How can a nanobody hold on to a surface where leucine, valine, phenylalanine and proline lie beside charged side chains and exposed loop backbone? Covering nonpolar groups releases water, but any polar group buried along with them needs a new partner. This is the problem posed by a site on a FAS1 domain-containing protein, made of helices, strands and loops.

Target sequence: MKVLRRSSIALLAVAALFTLSACSSEEEVAAPVEEAVALGTVVDVAVATPGFETLVAALTAAELVDVLALGGPFTVFAPTDDAFAALPAGVLEQLLLPSNKAALVKILTYHVIPGEIASSAVQDGEVPTAEGQSVTLATMGGVTVNGANVVTADVLADNGVIHAIDAVILPPDVKLSSLAKKQFLMVEAISLSRGGLFLIKLQDRIQR

Starting nanobody: EVQLVESGGGLVQAGGSLRLSCVASGITEPLLWMAWYRQPPGNERDWVATIWNQYTNYADSVKGRFTVSRDNAKNTLYLQMNSLEPEDTATYYCWDAMRRIWGQGTLVTVSS

A model of the two together, with the target as the first chain:
């Protein structure tokens, strides 16, 4: 009946350490394990989220889906379908043409910045984009990017974070006016076609 | 510990060419998103060119004259600079966007 307690005390001390502190600490870490559920890439999340159908179509036409699946983490300022609808009439249709792919890529890559930046971690200032030119982030009264408001923040993906914005942001050297002008002329010609007289005048100009 | 080291700068006559290199050391993953910046004497650092995967973009002032490229087997980013002008005089910096690190810079001087 010798001091089995010295061996028992050593075993109890080890058991107490494992049962009380180690388990609790690991269970605190285990709470984040719910994030191990595969969210997919920023594109996969955009596909699964209502309100990004136009963005997904634009990324597909620009051939950026696979590009955004590689690397990261990214922060994507994703225009909603309503944001795209606020573009001048016909502009989106023109940008989706294969002949305008370079302009589409330029615009879409302007919406991507490096790092996984939660809305709470945004700091005021200029940040370079995948397009190369910078955007201005601001936090007064909510998060904005070049004045576009973040309307839904912190949509998580495995390779980054998505912030939905209420406007399409444009690189400073992109001109939309020529595309809108072309679409406007086509619409005006159609609406006057029943008058007959306008079509005659249009053909006289074209013949010249 | 990841480091970027630029090289290939020097003195060149207007209309000449230089090729800058940026070697990345201590990396285990490919160079996916890289850029070149330049700082003219007494001025702010200006964007020059970006490469992201296969896509490239250039500042208007260098389009058609400069070409960015990458060799992932050598962990090296390049900037081919043709038709150099005195306004191209600057210290050129390599930037790794994913790791958010800068190189030390290489000086390019273009004499008229």

Residues are numbered sequentially along each chain, not by an antibody scheme. Nothing here is measured: the structures are predictions, and every effect comes from comparing computed interfaces. Each candidate carries one mutation in the nanobody and is judged against the parent sequence, the best design up to that point.

What does R100G do in CDR3?

Result: The candidate is predicted to bind much more tightly and becomes the parent sequence. R100 only grazes the target's P114, G115 and I117, and glycine makes no lasting contact. With no new contact to explain the gain, one possibility is that removing a bulky, charged side chain lets the loop settle better.

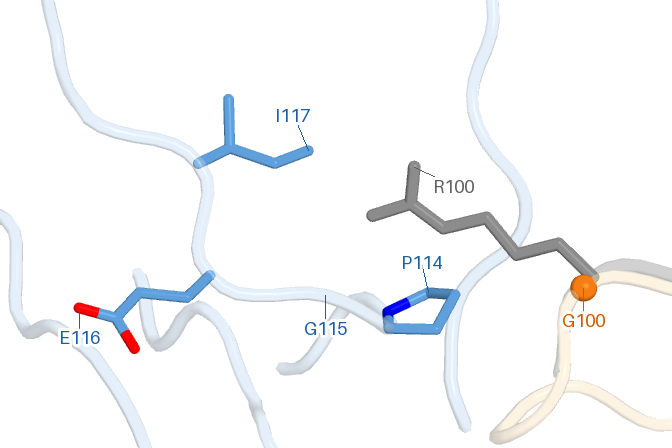
R100G near target P114, G115, E116 and I117, with the old side chain gray, the new one orange and target residues blue. Dashes in these pictures mark polar contacts in a single prediction; the description keeps to bonds found in a majority of the models.

What happens with M98S, also in CDR3?

Result: The calculation strongly disfavors it. M98 lies against the target's G72, F74 and P114, whereas the serine candidate has no reliable predicted placement. A short, polar side chain probably cannot cover this nonpolar patch as methionine does.

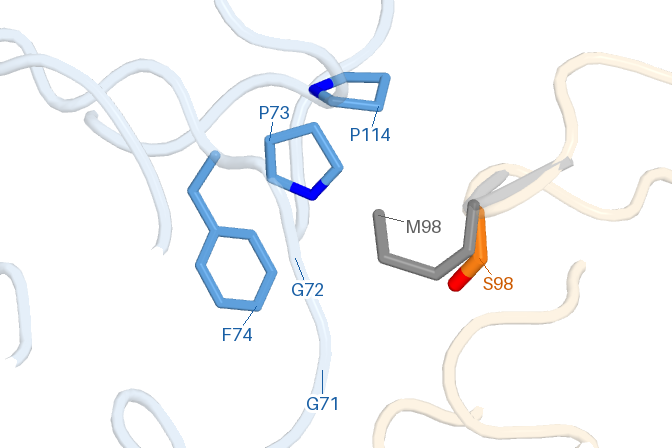
M98S, overlaid on the parent's pose, with target G72, F74 and P114.

How does W33Q in CDR1 fare?

Result: Predicted binding is much weaker. W33 spans the target's F74, V112, I113, P114, T129 and A130, and with glutamine the model finds no convincing complex. A flexible amide seems a poor substitute for a broad, flat ring system.

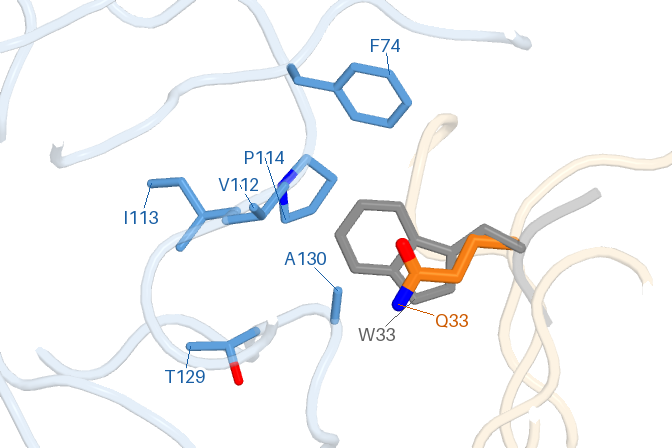
W33Q, overlaid on the parent's pose, among target F74, V112, I113, P114, T129 and A130.

What follows from N53K in CDR2?

Result: This mutation is heavily disfavored by the calculation. N53 rests against the target's V67, and lysine leaves the docking uncertain. Its length or its charge may be hard to accommodate beside a nonpolar residue.

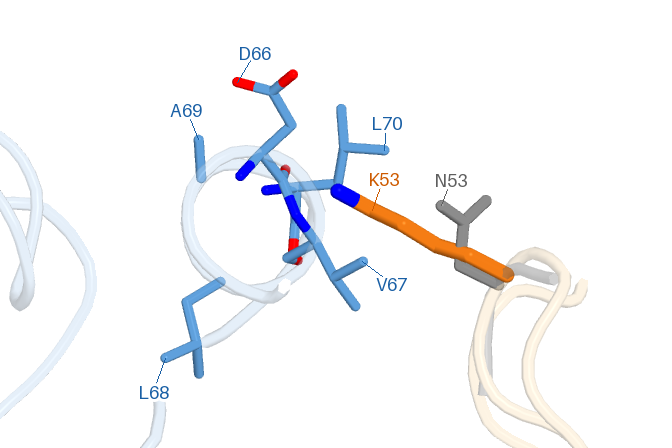
N53K, overlaid on the parent's pose, beside target V67, L68 and L70.

What is the effect of Y55L in CDR2?

Result: Tighter binding is predicted, and L55 joins G100 in the parent sequence. Y55 hydrogen-bonds to the backbone of the target's E63 and touches L64 and V105, while leucine keeps only V105. The lost contacts do not explain the improvement, but a purely nonpolar side chain may suit this helical surface better.

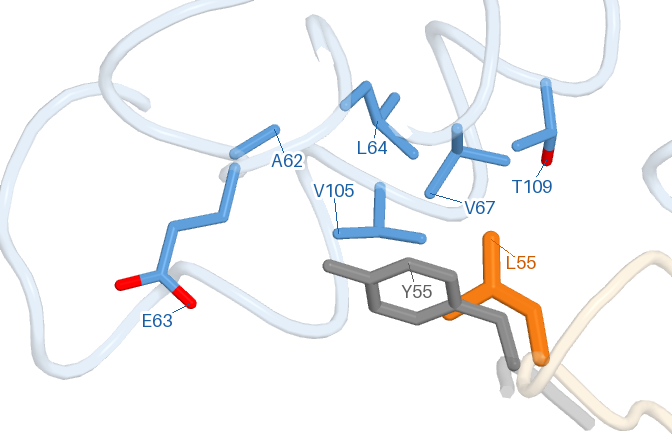
Y55L near target E63, L64, V67 and V105.

How does the calculation treat L32M in CDR1?

Result: It sees essentially no difference, so L32 stays. Leucine touches the target's L70, methionine reaches F74 instead, and the nanobody's W52 loses its contact with target V112. One nonpolar contact appears to be traded for another without net benefit.

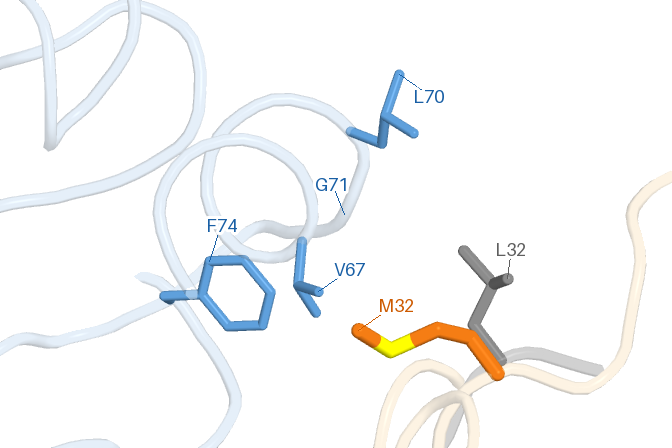
L32M with target V67, L70, G71 and F74.

What does N53K do now that the parent sequence carries L55?

Result: Again the candidate is predicted to bind far more weakly. Asparagine still sits on the target's V67, and lysine still yields no trustworthy complex. The change two residues away does not make lysine acceptable.

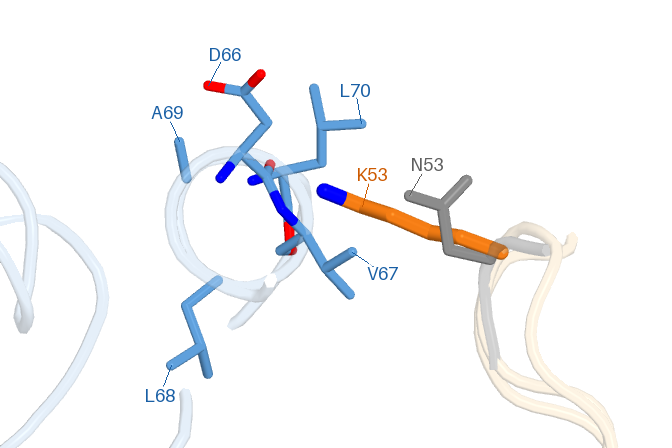
N53K, overlaid on the L55 parent's pose, beside target V67, L68 and L70.

What comes of N57G in CDR2?

Result: Computed binding weakens sharply. N57 lies against the target's E131 and hydrogen-bonds to both its backbone and its side chain. Glycine has no amide side chain to do this, which may be why the candidate cannot be placed with confidence.

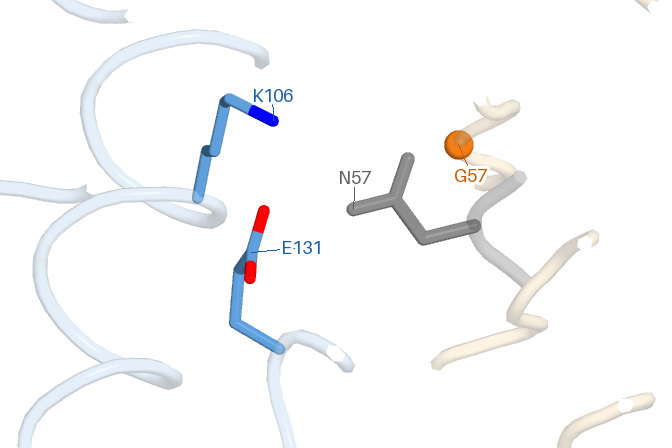
N57G near target K106 and E131.

How does W33E in CDR1 compare with the parent sequence?

Result: The calculation disfavors it by a wide margin. No dependable arrangement replaces the tryptophan's packing around target F74, V112 and P114. Burying a carboxylate would be costly, but neutral glutamine also fares badly, so losing the large ring is the likelier common cause.

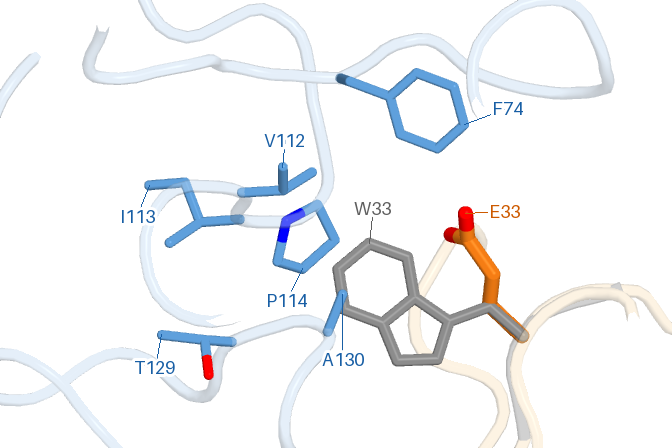
W33E, overlaid on the parent's pose, among target F74, V112, I113, P114, T129 and A130.

What happens with N53G in CDR2?

Result: The candidate is predicted to bind more weakly, though the drop is smaller than with lysine. Asparagine's contact with target V67 disappears, and glycine makes no persistent one. That modest packing, or a less flexible loop, seems to help in this parent sequence.

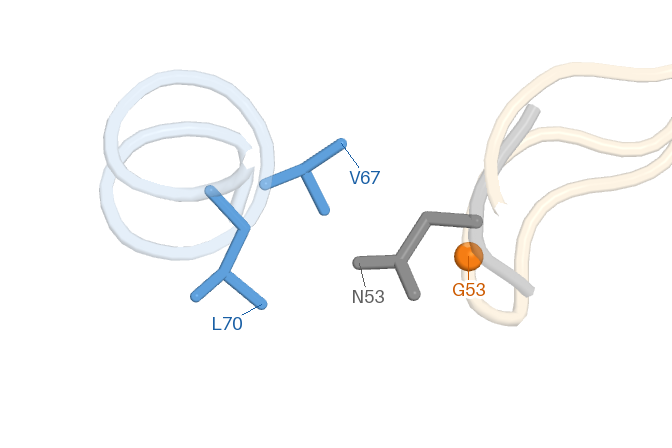
N53G near target V67 and L70.

What does L55F bring to CDR2?

Result: Predicted binding is about unchanged, and L55 is kept. Leucine touches only the target's V105, while phenylalanine also reaches L64 and V67. Wider contact is therefore not automatically better, and either nonpolar side chain appears to serve.

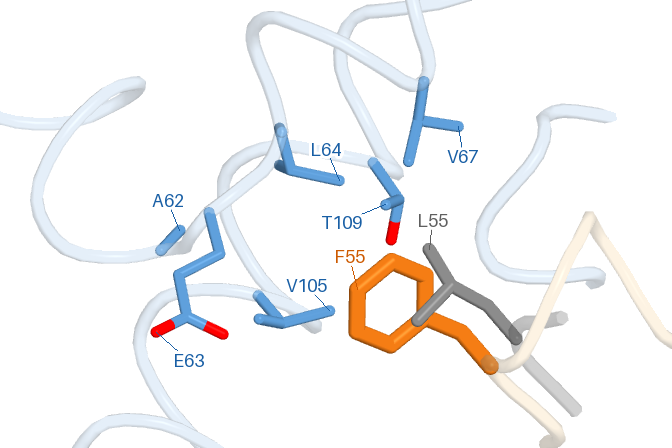
L55F near target L64, V67 and V105.

How does N57D in CDR2 turn out?

Result: It is strongly disfavored by the calculation. N57 hydrogen-bonds to the target's E131, but the aspartate candidate has no well-defined docking. Although similar in shape, aspartate cannot donate side-chain hydrogen bonds and would probably repel the glutamate.

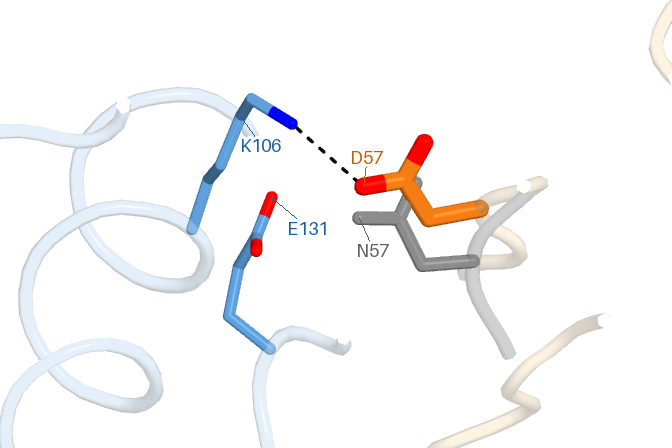
N57D near target K106 and E131.

And what of N57Y at the same position?

Result: Much weaker binding is predicted. Tyrosine lies against the target's K106 and gives up the hydrogen bonds to E131, while the nanobody's W52 loses target V112. Together, the three replacements suggest that asparagine's pairing with E131 is what matters here.

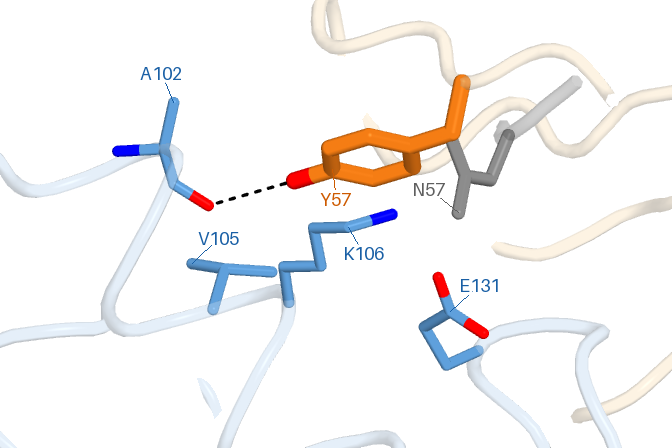
N57Y with target A102, V105, K106 and E131.

What is the effect of W52F in CDR2?

Result: The calculation favors it, and F52 enters the parent sequence alongside L55 and G100. Phenylalanine keeps tryptophan's contacts with target V67, F74, T109 and A130, but drops L68 and V112. The contacts alone do not account for the gain, though the smaller ring may fit more comfortably.

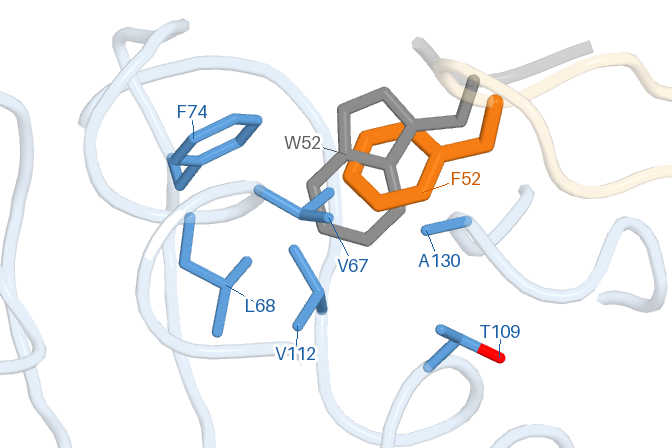
W52F among target V67, L68, F74, T109, V112 and A130.

What follows from F52R at that position?

Result: This candidate is predicted to bind far more weakly. F52 nestles among the target's V67, F74, T109 and A130, whereas arginine gives no credible complex. These largely nonpolar neighbors probably cannot compensate a charged group for leaving water.

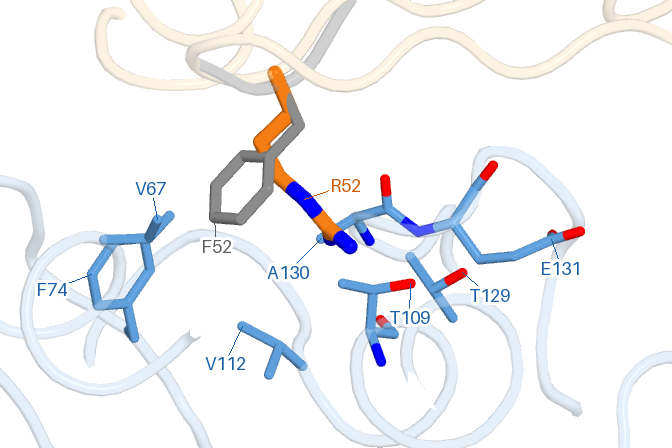
F52R, overlaid on the parent's pose, among target V67, F74, T109 and A130.

How does A97R in CDR3 fare?

Result: Computed binding falls steeply. The methyl group of A97 sits against the target's P114, and with arginine the nanobody's position becomes uncertain. Crowding, a buried charge or both could be responsible.

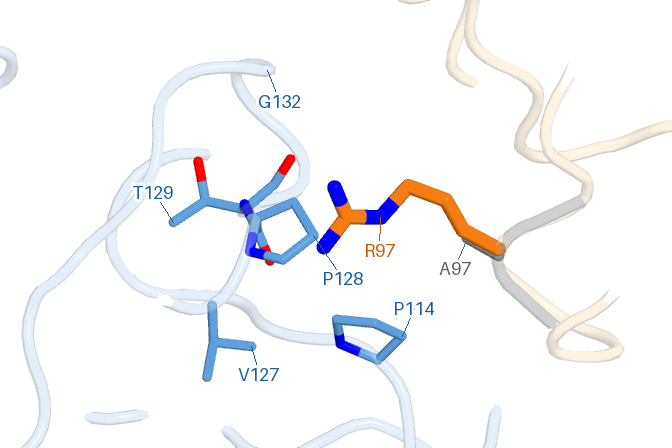
A97R, overlaid on the parent's pose, near target P114, P128 and T129.

What does N53G do in the parent sequence containing F52?

Result: The calculation rates the two about equally, so N53 remains. Glycine only brushes the target's V67, which asparagine packs against, but the nanobody's L32 now reaches V67 and may compensate. This mutation was disfavored next to W52, showing that a predicted effect can depend on neighboring residues.

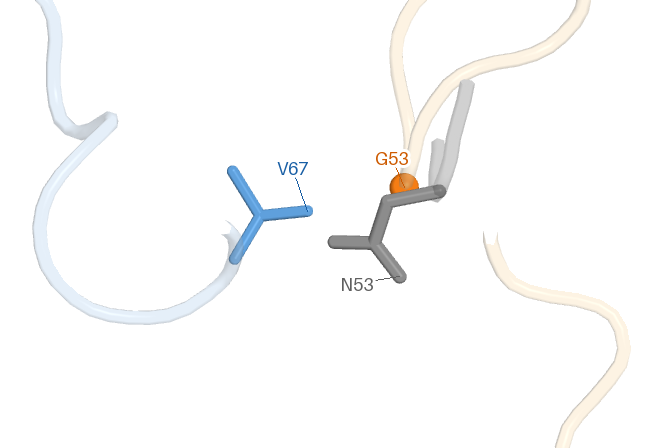
N53G beside target V67.

The best design overall is W52F+Y55L+R100G. It has a confidently modelled interface and is predicted to bind much more tightly than the starting nanobody.

Final nanobody: EVQLVESGGGLVQAGGSLRLSCVASGITEPLLWMAWYRQPPGNERDWVATIFNQLTNYADSVKGRFTVSRDNAKNTLYLQMNSLEPEDTATYYCWDAMRGIWGQGTLVTVSS

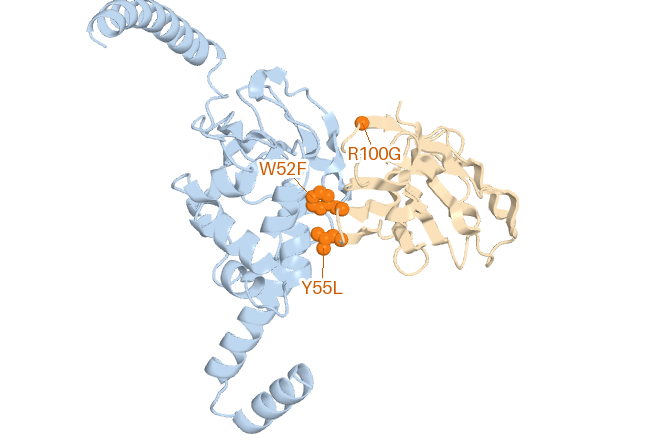
The whole final complex, with the target pale blue, the nanobody pale orange and the side chains that differ from the start as orange spheres.

For this target, the predictions favor nonpolar coverage of the region around its F74 and P114. On the nanobody, that means a broad aromatic ring at 33, a long nonpolar side chain such as methionine at 98, and alanine rather than arginine at 97. Against the target's V67, F74, T109 and A130, phenylalanine is preferred to tryptophan at 52. Leucine or phenylalanine suits 55, facing target V105. The key polar residue is N57, whose neutral amide pairs with target E131. Glycine is favored over arginine at 100, while 53 takes asparagine or, alongside F52, glycine.

The nanobody's W47, T50 and W95 also contact the target, and its D60 lies near the like-charged target D173, but none of these positions is tested. The calculations argue against polar replacements at 33 and 98, long positive side chains at 52, 53 and 97, and giving up the amide at 57. All three retained mutations make a side chain smaller, so fit appears to matter more here than extra contact.